# Substitutions in a nanobody designed against ribosomal silencing factor RsfS

The starting design is a 125-residue nanobody (VHH) that sits against ribosomal silencing factor RsfS, from the SAR202 cluster, using all three CDR loops and part of its framework. All structures and binding outcomes here are computed predictions, with no measurements behind them.

Target sequence: MLTPVEKGHKLVDIASDLQAEDIVLLDIRDLSAFADYFVILTTTTSRQARALREDMVKKFKDVGVPLSHGEGASDSGWQLLDFGDVVVHLFGEADREFYSLEELWSRAHEVVRVQ

Starting design: QVQLVESGGGSVQAGGSLRLSCAASGQTSSIYVMGWFRQAPGKEREGVAALYRDSGSTYYADSVKGRFTVSLDNAKNTVYLQMNSLKPEDTALYYCAAAKVYFGGSGRLSFYHYWGQGTQVTVSA

In silico complex, binder last:
């Protein structure tokens, strides 16, 4: 059984394996009652974003952690995948800096960052 | 339901100035960021400037830093982009954008983003 932080690290590994950029795992437990971690990452193409969404959903379903809900199309520049304890945010390059979730949750602890 | 309406676009010569406006209406209370993207023909969309309501912090693309200023009138829910020292490469369709975040009744975290229709800025040499 994966702990919340282990789920976060697994998502970082999946994203890194599929060549996502600037992957960050944020600990938001002090800031949110309902989710423990954010994984925030940048994709450069809609194909990559689609592949990431599909791989994360499949691999987590295979270990008993189904997607709770998702938002955004793969070509929209911002997608959200809610796995309960951990929420993944997939941004296009232009959207990552503009929407700046790291600014919104600036008090969160950065657990890991993969270039 | 948030609607964004841009205005203020037009044609100017290089070195000139323009001020874009974007009025937000509807359910605006949870908007945390407002700002501007632009897209020139044949190019990828890029972020230009953003203002984060809670902190008052701003973001500017490197290509506009020092020339453009984003500001917000909270009473009117209107974000502005003051564009000075305009260059031909600033020619683009400028889109207002906003996002909001909220926790639902079950604690579900939701993010929504909104776009305006765009306003054209043309800078001639």
């Amino acid at each position: 059984m994966l702990t919340p932080v282990e789920k976060g690290h697994k998502l970082v590994d999946i994203a890194s394996d599929l060549q996502a950029e600037d992957i960050v795992l944020l600990d938001i437990r002090d800031l949110s009652a309902f989710a423990d971690y954010f994984v925030i990452l940048t994709t450069t193409t809609s194909r990559q974003a689609r592949a990431l969404r599909e791989d994360m959903v499949k691999k987590f379903k295979d270990v008993g952690v189904p997607l709770s809900h998702g938002e955004g199309a793969s070509d929209s520049g911002w997608q959200l995948l809610d796995f309960g304890d951990v929420v993944v945010h997939l941004f296009g390059e232009a959207d990552r800096e503009f929407y700046s979730l790291e600014e919104l949750w600036s008090r969160a602890h950065e657990v890991v960052r993969v270039q | 339901q948030v609607q964004l309406v841009e205005s203020g676009g037009g044609s100017v010569q290089a070195g000139g100035s323009l001020r874009l406006s974007c009025a937000a209406s509807g359910q605006t209370s949870s908007i945390y960021v407002m700002g501007w993207f632009r897209q020139a023909p044949g190019k990828e969309r890029e972020g230009v400037a953003a203002l984060y309501r809670d902190s008052g912090s701003t973001y500017y693309a490197d290509s506009v830093k020092g020339r453009f200023t984003v500001s917000l009138d909270n009473a009117k829910n209107t974000v502005y982009l003051q564009m000075n020292s305009l260059k031909p490469e600033d020619t683009a369709l400028y889109y207002c954008a906003a996002a909001k975040v909220y926790f639902g009744g079950s604690g579900r975290l939701s993010f929504y983003h909104y776009w305006g229709q765009g306003t054209q800025v043309t800078v001639s040499a």

Numbering is sequential along each chain and follows no antibody scheme. Binder Val33, Phe37, Ala50 and Ala97 gather around Phe98 on a target helix. Nearby, binder Arg45 forms a salt bridge with target Asp95, and CDR2 hydrogen-bonds to the helix backbone and to target Glu103. CDR3 extends across the target's sheet, meeting Phe38, Trp78, Leu80 and His89.

Each variant carries substitutions in the binder and is compared with the template, the best design so far, which is initially the starting design.

## 1. Position 111

This variant changes phenylalanine 111 to tryptophan in CDR3. The phenylalanine rests against target Trp78, Leu80, His89 and Leu101. In the prediction, the substitution seems to hurt binding badly.

The variant has no reliable placement on the target, so its contacts are unknown. Tryptophan keeps the aromatic character, but its larger ring system may not fit this mostly hydrophobic patch.

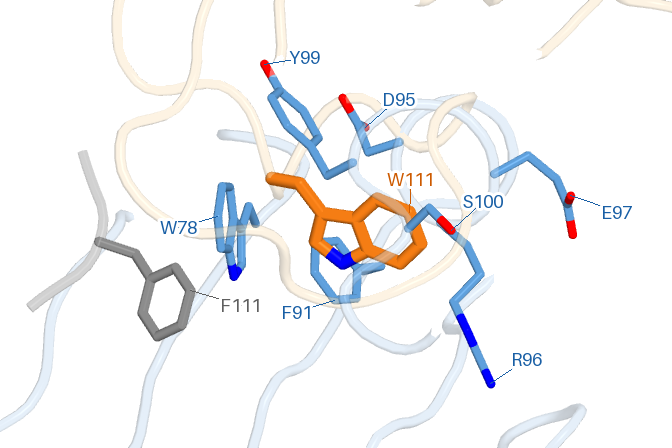
Phenylalanine 111 to tryptophan, overlaid on the template's pose, with the old side chain gray, the new one orange and target residues, including Trp78, Phe91 and Tyr99, blue. Here and below, any dashes link polar atoms that lie close in one sampled model; the discussion ignores those that don't recur across predictions.

## 2. Positions 35 and 52

The substitutions are glycine 35 to histidine in CDR1 and tyrosine 52 to histidine in CDR2. Gly35 grazes target Phe98, while Tyr52 hydrogen-bonds to the backbone of target Glu97 and Phe98 and lies against Ser100 and Glu103. According to the structural model, the pair greatly decreases binding.

No dependable complex emerges. A ring in place of glycine could crowd target Phe98, although this variant cannot separate the two changes.

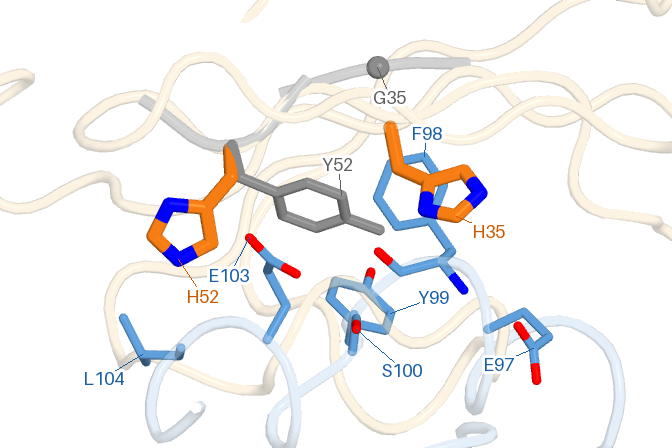
Tyrosine 52 to histidine and glycine 35 to histidine, overlaid on the template's pose with target Glu97, Phe98 and Glu103.

## 3. Position 107

The change is glycine 107 to tyrosine, at a CDR3 position that only brushes target Phe34. Predicted binding after this substitution is, tentatively, much reduced.

The binder's position becomes uncertain. Glycine allows backbone angles that other residues disfavor, so the loop may need that freedom or may lack room for a ring.

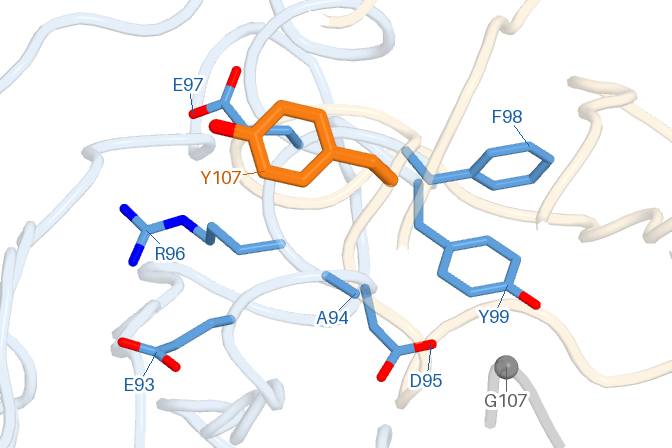
Glycine 107 to tyrosine, overlaid on the template's pose with target Glu93 through Tyr99.

## 4. Positions 32 and 52

This variant combines tyrosine 32 to serine with tyrosine 52 to aspartate. Tyr32, in CDR1, hydrogen-bonds to the backbone of target Tyr99 and leans on Leu104, while Tyr52 bonds to the backbone of target Glu97 and Phe98. The computed verdict is that binding worsens sharply.

The model settles on no clear arrangement. Both replacements are much shorter than tyrosine and probably lose its reach, and aspartate also brings negative charge near target Glu97 and Glu103. Their separate effects are unresolved.

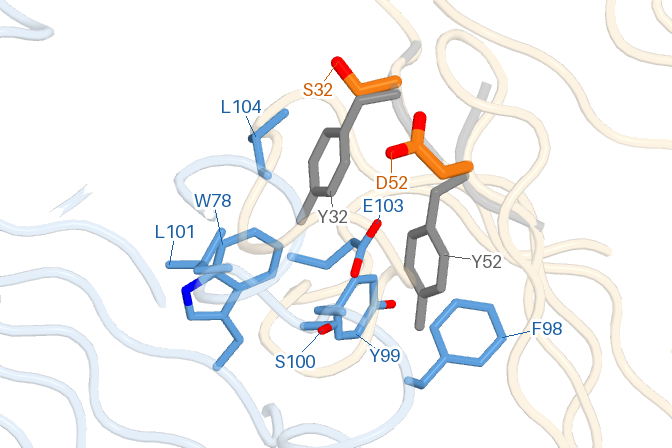
Tyrosine 52 to aspartate and tyrosine 32 to serine, overlaid on the template's pose with target Phe98, Tyr99, Glu103 and Leu104.

## 5. Position 32

Here the only substitution is tyrosine 32 to asparagine, replacing the ring that meets target Tyr99 and Leu104. If it were made, binding would be expected to suffer severely.

New contacts cannot be assigned with confidence. Asparagine can form hydrogen bonds, but it is probably too short to reach the target backbone while also covering Leu104.

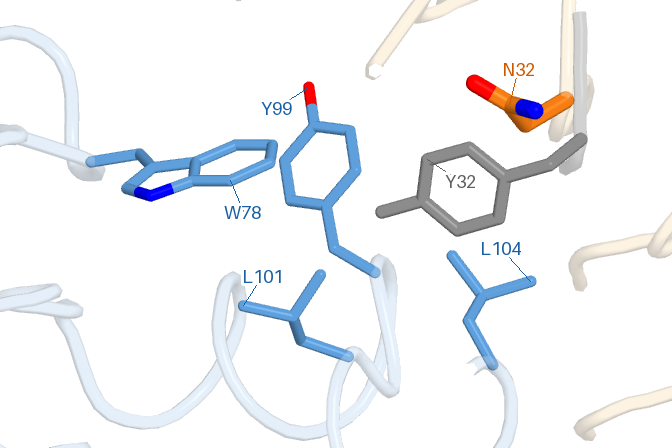
Tyrosine 32 to asparagine, with target Trp78, Tyr99, Leu101 and Leu104.

## 6. Position 111

This variant changes phenylalanine 111 to arginine, at the contact with target Trp78, Leu80, His89 and Leu101. From what the model says, this likely diminishes binding by a wide margin.

No trustworthy pose results. A charged group is costly to bury among hydrophobic side chains, and together with the tryptophan variant this suggests that both size and polarity matter here.

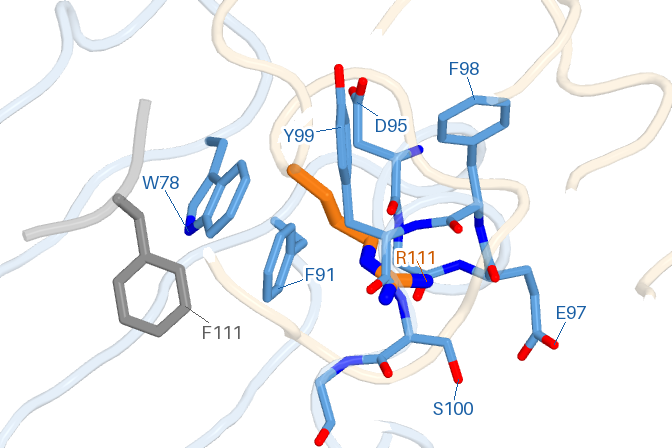
Phenylalanine 111 to arginine, overlaid on the template's pose with target Trp78, Phe91, Tyr99 and Leu101.

## 7. Positions 35, 52 and 109

The substitutions are glycine 35 to asparagine, tyrosine 52 to phenylalanine and leucine 109 to valine. Gly35 lies just beside target Phe98, Tyr52 bonds to the target helix backbone, and Leu109 in CDR3 touches target Phe38. As modelled, the combination seems to hurt binding greatly.

The complex is poorly defined. Added bulk at 35, the missing hydroxyl at 52 and shorter reach at 109 are all possible causes.

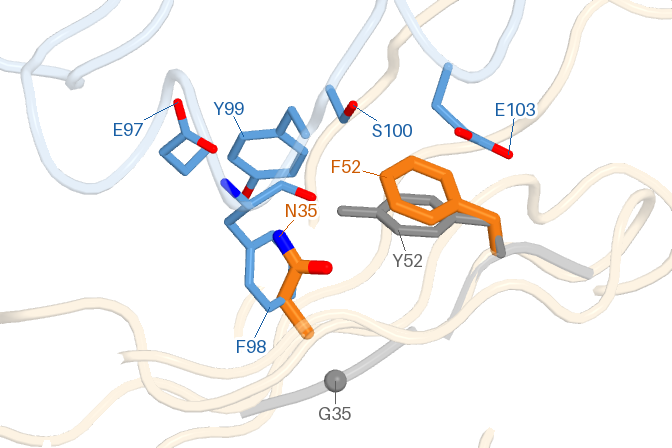
Tyrosine 52 to phenylalanine and glycine 35 to asparagine, overlaid on the template's pose with target Glu97, Phe98 and Glu103.

## 8. Positions 50, 107 and 109

This variant changes alanine 50 to tyrosine, glycine 107 to arginine and leucine 109 to tyrosine. Ala50 in CDR2 contacts target Phe98, Gly107 skims target Phe34, and Leu109 meets target Phe38. According to the structural model, the set strongly decreases binding.

The binder finds no convincing placement. Every replacement is larger than the original, so crowding is plausible, but none can be singled out.

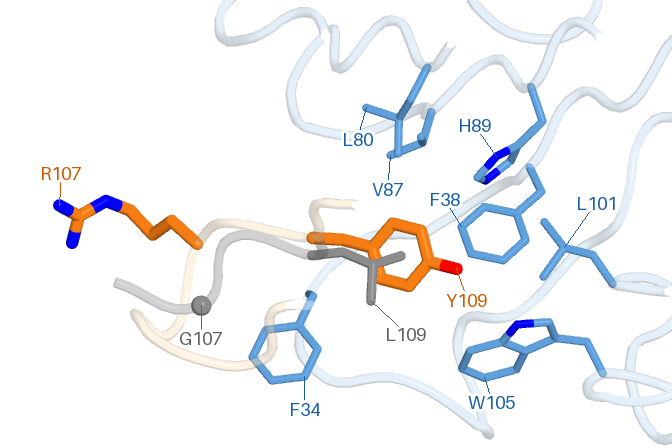
Leucine 109 to tyrosine and glycine 107 to arginine, with target Phe34, Phe38, Leu80 and Trp105.

## 9. Positions 109 and 113

The substitutions are leucine 109 to methionine and histidine 113 to alanine, both in CDR3. Leu109 touches target Phe38, and His113 lies against target Trp78 and Tyr99. Predicted binding after these changes is, tentatively, much improved.

Met109 keeps target Phe38 and also reaches Leu80, His89 and Trp105, while Ala113 retains only target Tyr99. Binder Ser110 gains a hydrogen bond to target Glu71, and binder Phe111 leaves target His89 and Leu101 and picks up Glu71.

The flexible, unbranched methionine may follow the hydrophobic sheet better than leucine, and the smaller alanine may let the loop resettle. The gain belongs to the pair, and this variant becomes the template.

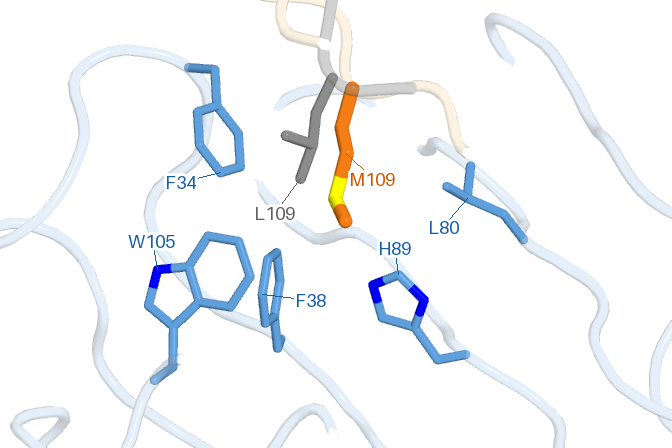
Leucine 109 to methionine, with target Phe38, Leu80, His89 and Trp105.

## 10. Positions 109 and 111

This variant returns methionine 109 to leucine and changes phenylalanine 111 to leucine. Met109 spans target Phe38, Leu80, His89 and Trp105. Phe111 contacts target Glu71, Trp78 and Leu80, and its backbone hydrogen-bonds to Glu71. The computed verdict is that binding is much worse.

Leu109 now touches only target Leu80, and Leu111 only target Trp78. Hydrophobic character alone appears insufficient, since the leucines cover less of the sheet, though the share of each is unknown. The template keeps Met109 and Phe111.

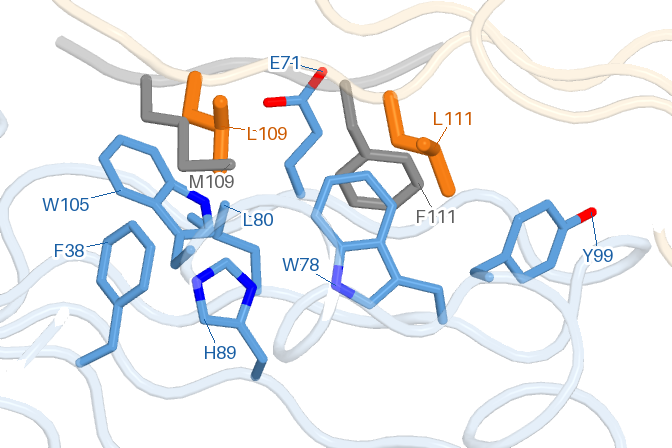
Methionine 109 to leucine and phenylalanine 111 to leucine, with target Phe38, Glu71, Trp78 and Leu80.

## 11. Position 99

The change is alanine 99 to leucine, near the base of CDR3, where the methyl group meets target Tyr99. If it were made, the model suggests, binding would probably be severely compromised.

No reliable interface remains to inspect. Alanine may already fill the available space, so that leucine would push the surfaces apart.

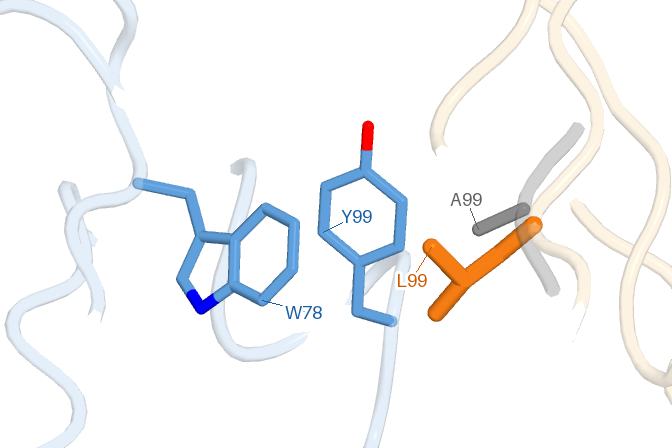
Alanine 99 to leucine, with target Trp78 and Tyr99.

## 12. Position 55

This variant changes serine 55 to isoleucine in CDR2, where the serine hydrogen-bonds to target Glu103. From what the model says, this likely diminishes binding greatly.

The pose is uncertain. Isoleucine has no hydroxyl to offer the carboxylate and would put a bulky nonpolar group beside it, which may explain the loss.

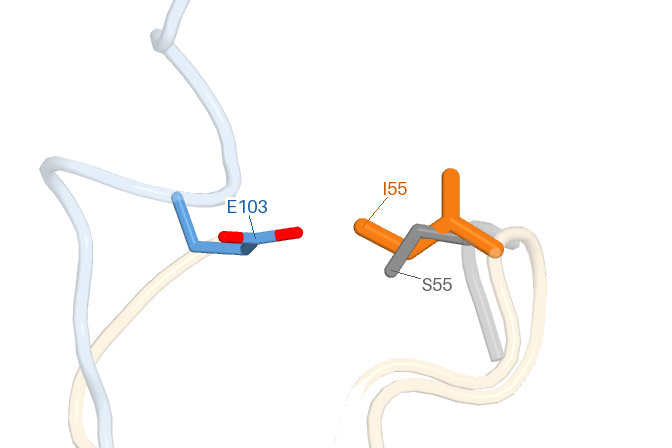
Serine 55 to isoleucine, overlaid on the template's pose with target Glu103.

## 13. Position 35

The single substitution is glycine 35 to methionine, at the glancing contact with target Phe98. In the prediction, it seems to hurt binding severely.

The model cannot place the variant confidently. With position 35 now tested alone, the likely reading is that glycine's lack of a side chain leaves room for the target's ring.

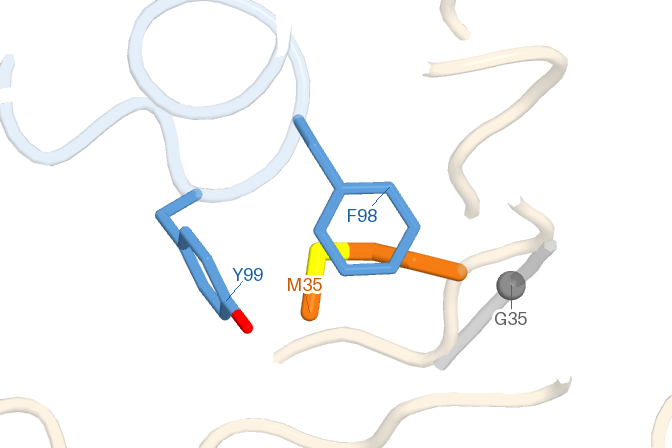
Glycine 35 to methionine, overlaid on the template's pose with target Phe98 and Tyr99.

## 14. Positions 35 and 55

This variant pairs glycine 35 to glutamate with serine 55 to aspartate. Gly35 borders target Phe98, and Ser55 bonds to target Glu103. According to the structural model, the pair sharply decreases binding.

No well-defined complex results. Glutamate would add bulk and charge beside target Phe98, and aspartate would face the like charge of target Glu103. Either could be responsible.

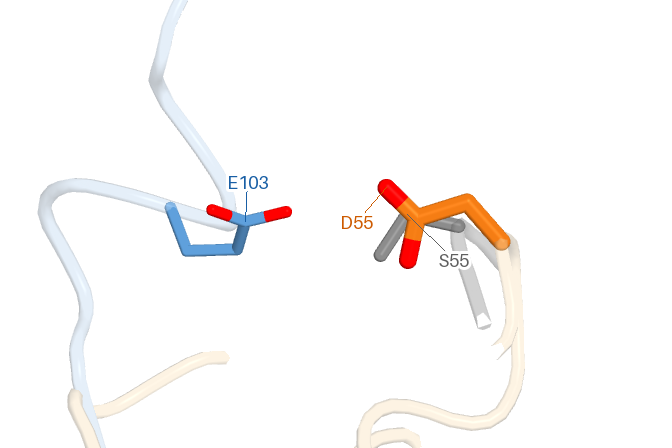
Serine 55 to aspartate, overlaid on the template's pose with target Glu103.

## 15. Position 50

The change is alanine 50 to tryptophan, where the alanine sits against target Phe98. Predicted binding after this substitution is, tentatively, far weaker.

The new contacts are uncertain. Ala50 probably lines the hollow that receives target Phe98, and tryptophan could occupy that space itself.

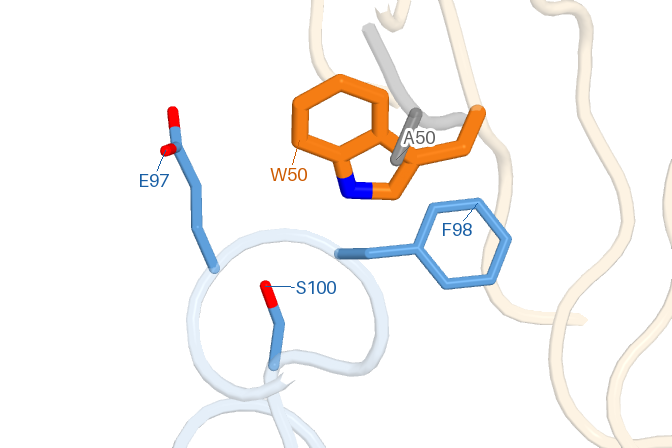
Alanine 50 to tryptophan, with target Glu97, Phe98 and Ser100.

## 16. Positions 52, 106 and 112

The substitutions are tyrosine 52 to histidine, serine 106 to glycine and tyrosine 112 to asparagine. Tyr52 bonds to the backbone of target Glu97 and Phe98 and touches Ser100 and Glu103, while the two CDR3 residues make no lasting target contact. The computed verdict is that binding improves.

His52 keeps the bond to target Phe98 and the contact with Ser100, but loses Glu97 and Glu103. Gly106 and Asn112 form no steady contacts, and binder Ala113 leaves target Tyr99. These contacts do not explain the gain, which may involve loop shape.

Histidine is tolerated at 52 in this setting, which points toward position 35 as the problem in variant 2. All three substitutions enter the template.

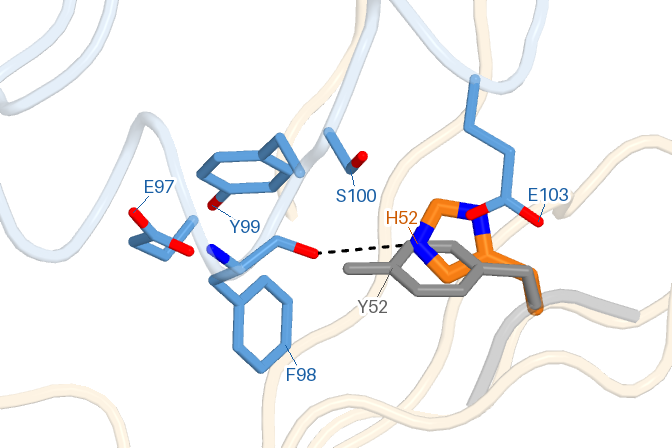
Tyrosine 52 to histidine, with target Glu97, Phe98, Ser100 and Glu103.

## 17. Position 105

This variant changes glycine 105 to serine, at a CDR3 position with no persistent target contact. If it were made, binding would be expected to improve.

Ser105 makes no steady contact either. However, binder Phe103 gains contacts with target Ser32 and Ala35, and binder Arg45 gains a hydrogen bond to the backbone of target Ser76. Serine may act indirectly by restricting the loop to a favorable shape. The variant becomes the template.

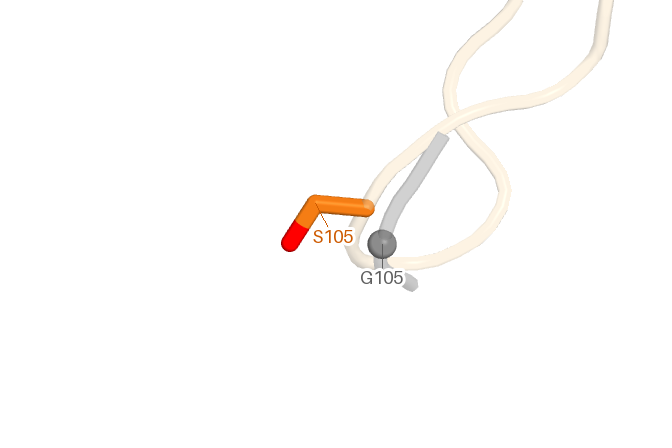
Glycine 105 to serine, with no target residue near enough to be drawn.

## 18. Positions 35, 59 and 107

The substitutions are glycine 35 to leucine, tyrosine 59 to serine and glycine 107 to asparagine. Gly35 grazes target Phe98, Tyr59 in CDR2 covers target Glu97 and Phe98, and Gly107 brushes target Phe34 and Asp82. From what the model says, the combination likely diminishes binding greatly.

Leu35 presses on target Phe98 and Tyr99, Asn107 meets target Phe34, and Ser59 scarcely reaches Phe98. Binder Val33, Phe37 and Ala97 all lose contact with that ring. This fits leucine displacing it from its hollow, although the other changes may contribute. The template is unchanged.

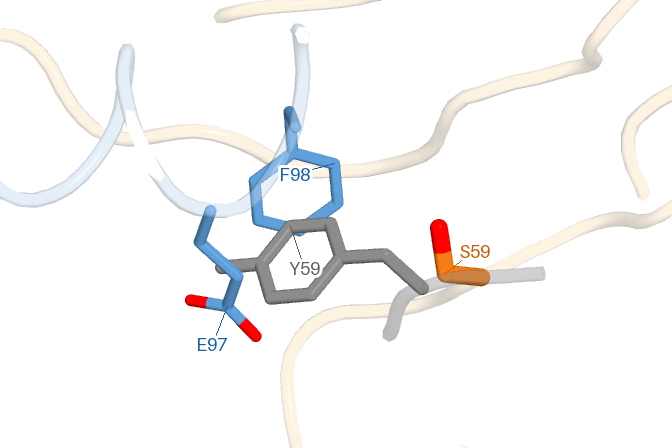
Tyrosine 59 to serine, with target Glu97 and Phe98.

## The resulting design

The best design is variant 17, predicted to bind far better than the start and with a confidently modelled interface. It carries the new residues His52, Ser105, Gly106, Met109, Asn112 and Ala113.

Final design: QVQLVESGGGSVQAGGSLRLSCAASGQTSSIYVMGWFRQAPGKEREGVAALHRDSGSTYYADSVKGRFTVSLDNAKNTVYLQMNSLKPEDTALYYCAAAKVYFGSGGRMSFNAYWGQGTQVTVSA

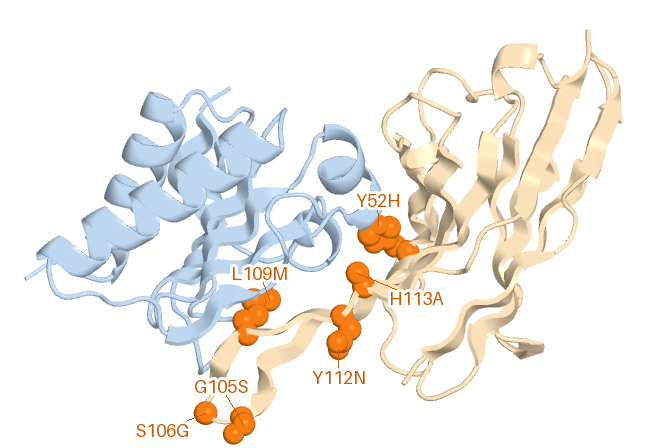
The whole final complex, with the target pale blue, the binder pale orange and side chains that differ from the start as orange spheres.

## What the predictions favor against RsfS

At the target helix, the predictions favor an open hollow for Phe98, with small binder residues at Gly35, Ala50 and Ala97 bordered by Val33, Phe37 and Tyr59. Binder Ala99 likewise stays small beside target Tyr99. Around this core, binder Tyr32 and a hydrogen-bonding ring at 52, histidine or tyrosine, engage the target backbone. Binder Ser55 and Ser57 offer hydroxyls to target Glu103, and binder Arg45 pairs with target Asp95.

On the target sheet, they favor a flexible hydrophobic Met109 against target Phe38, Leu80, Val87 and His89, a residue whose benefit is seen together with Ala113. Beside it, binder Phe111 covers target Trp78 and Leu80, and binder Ser110 bonds to target Glu71. Serine is favored over glycine at 105, apparently for its effect on the loop.

The predictions disfavor added bulk at binder positions 35, 50, 99 and 107, short polar replacements for Tyr32, and loss of the hydroxyl at 55. Tryptophan and arginine at 111 are also disfavored, as are, less certainly, acidic side chains facing target Glu97 and Glu103.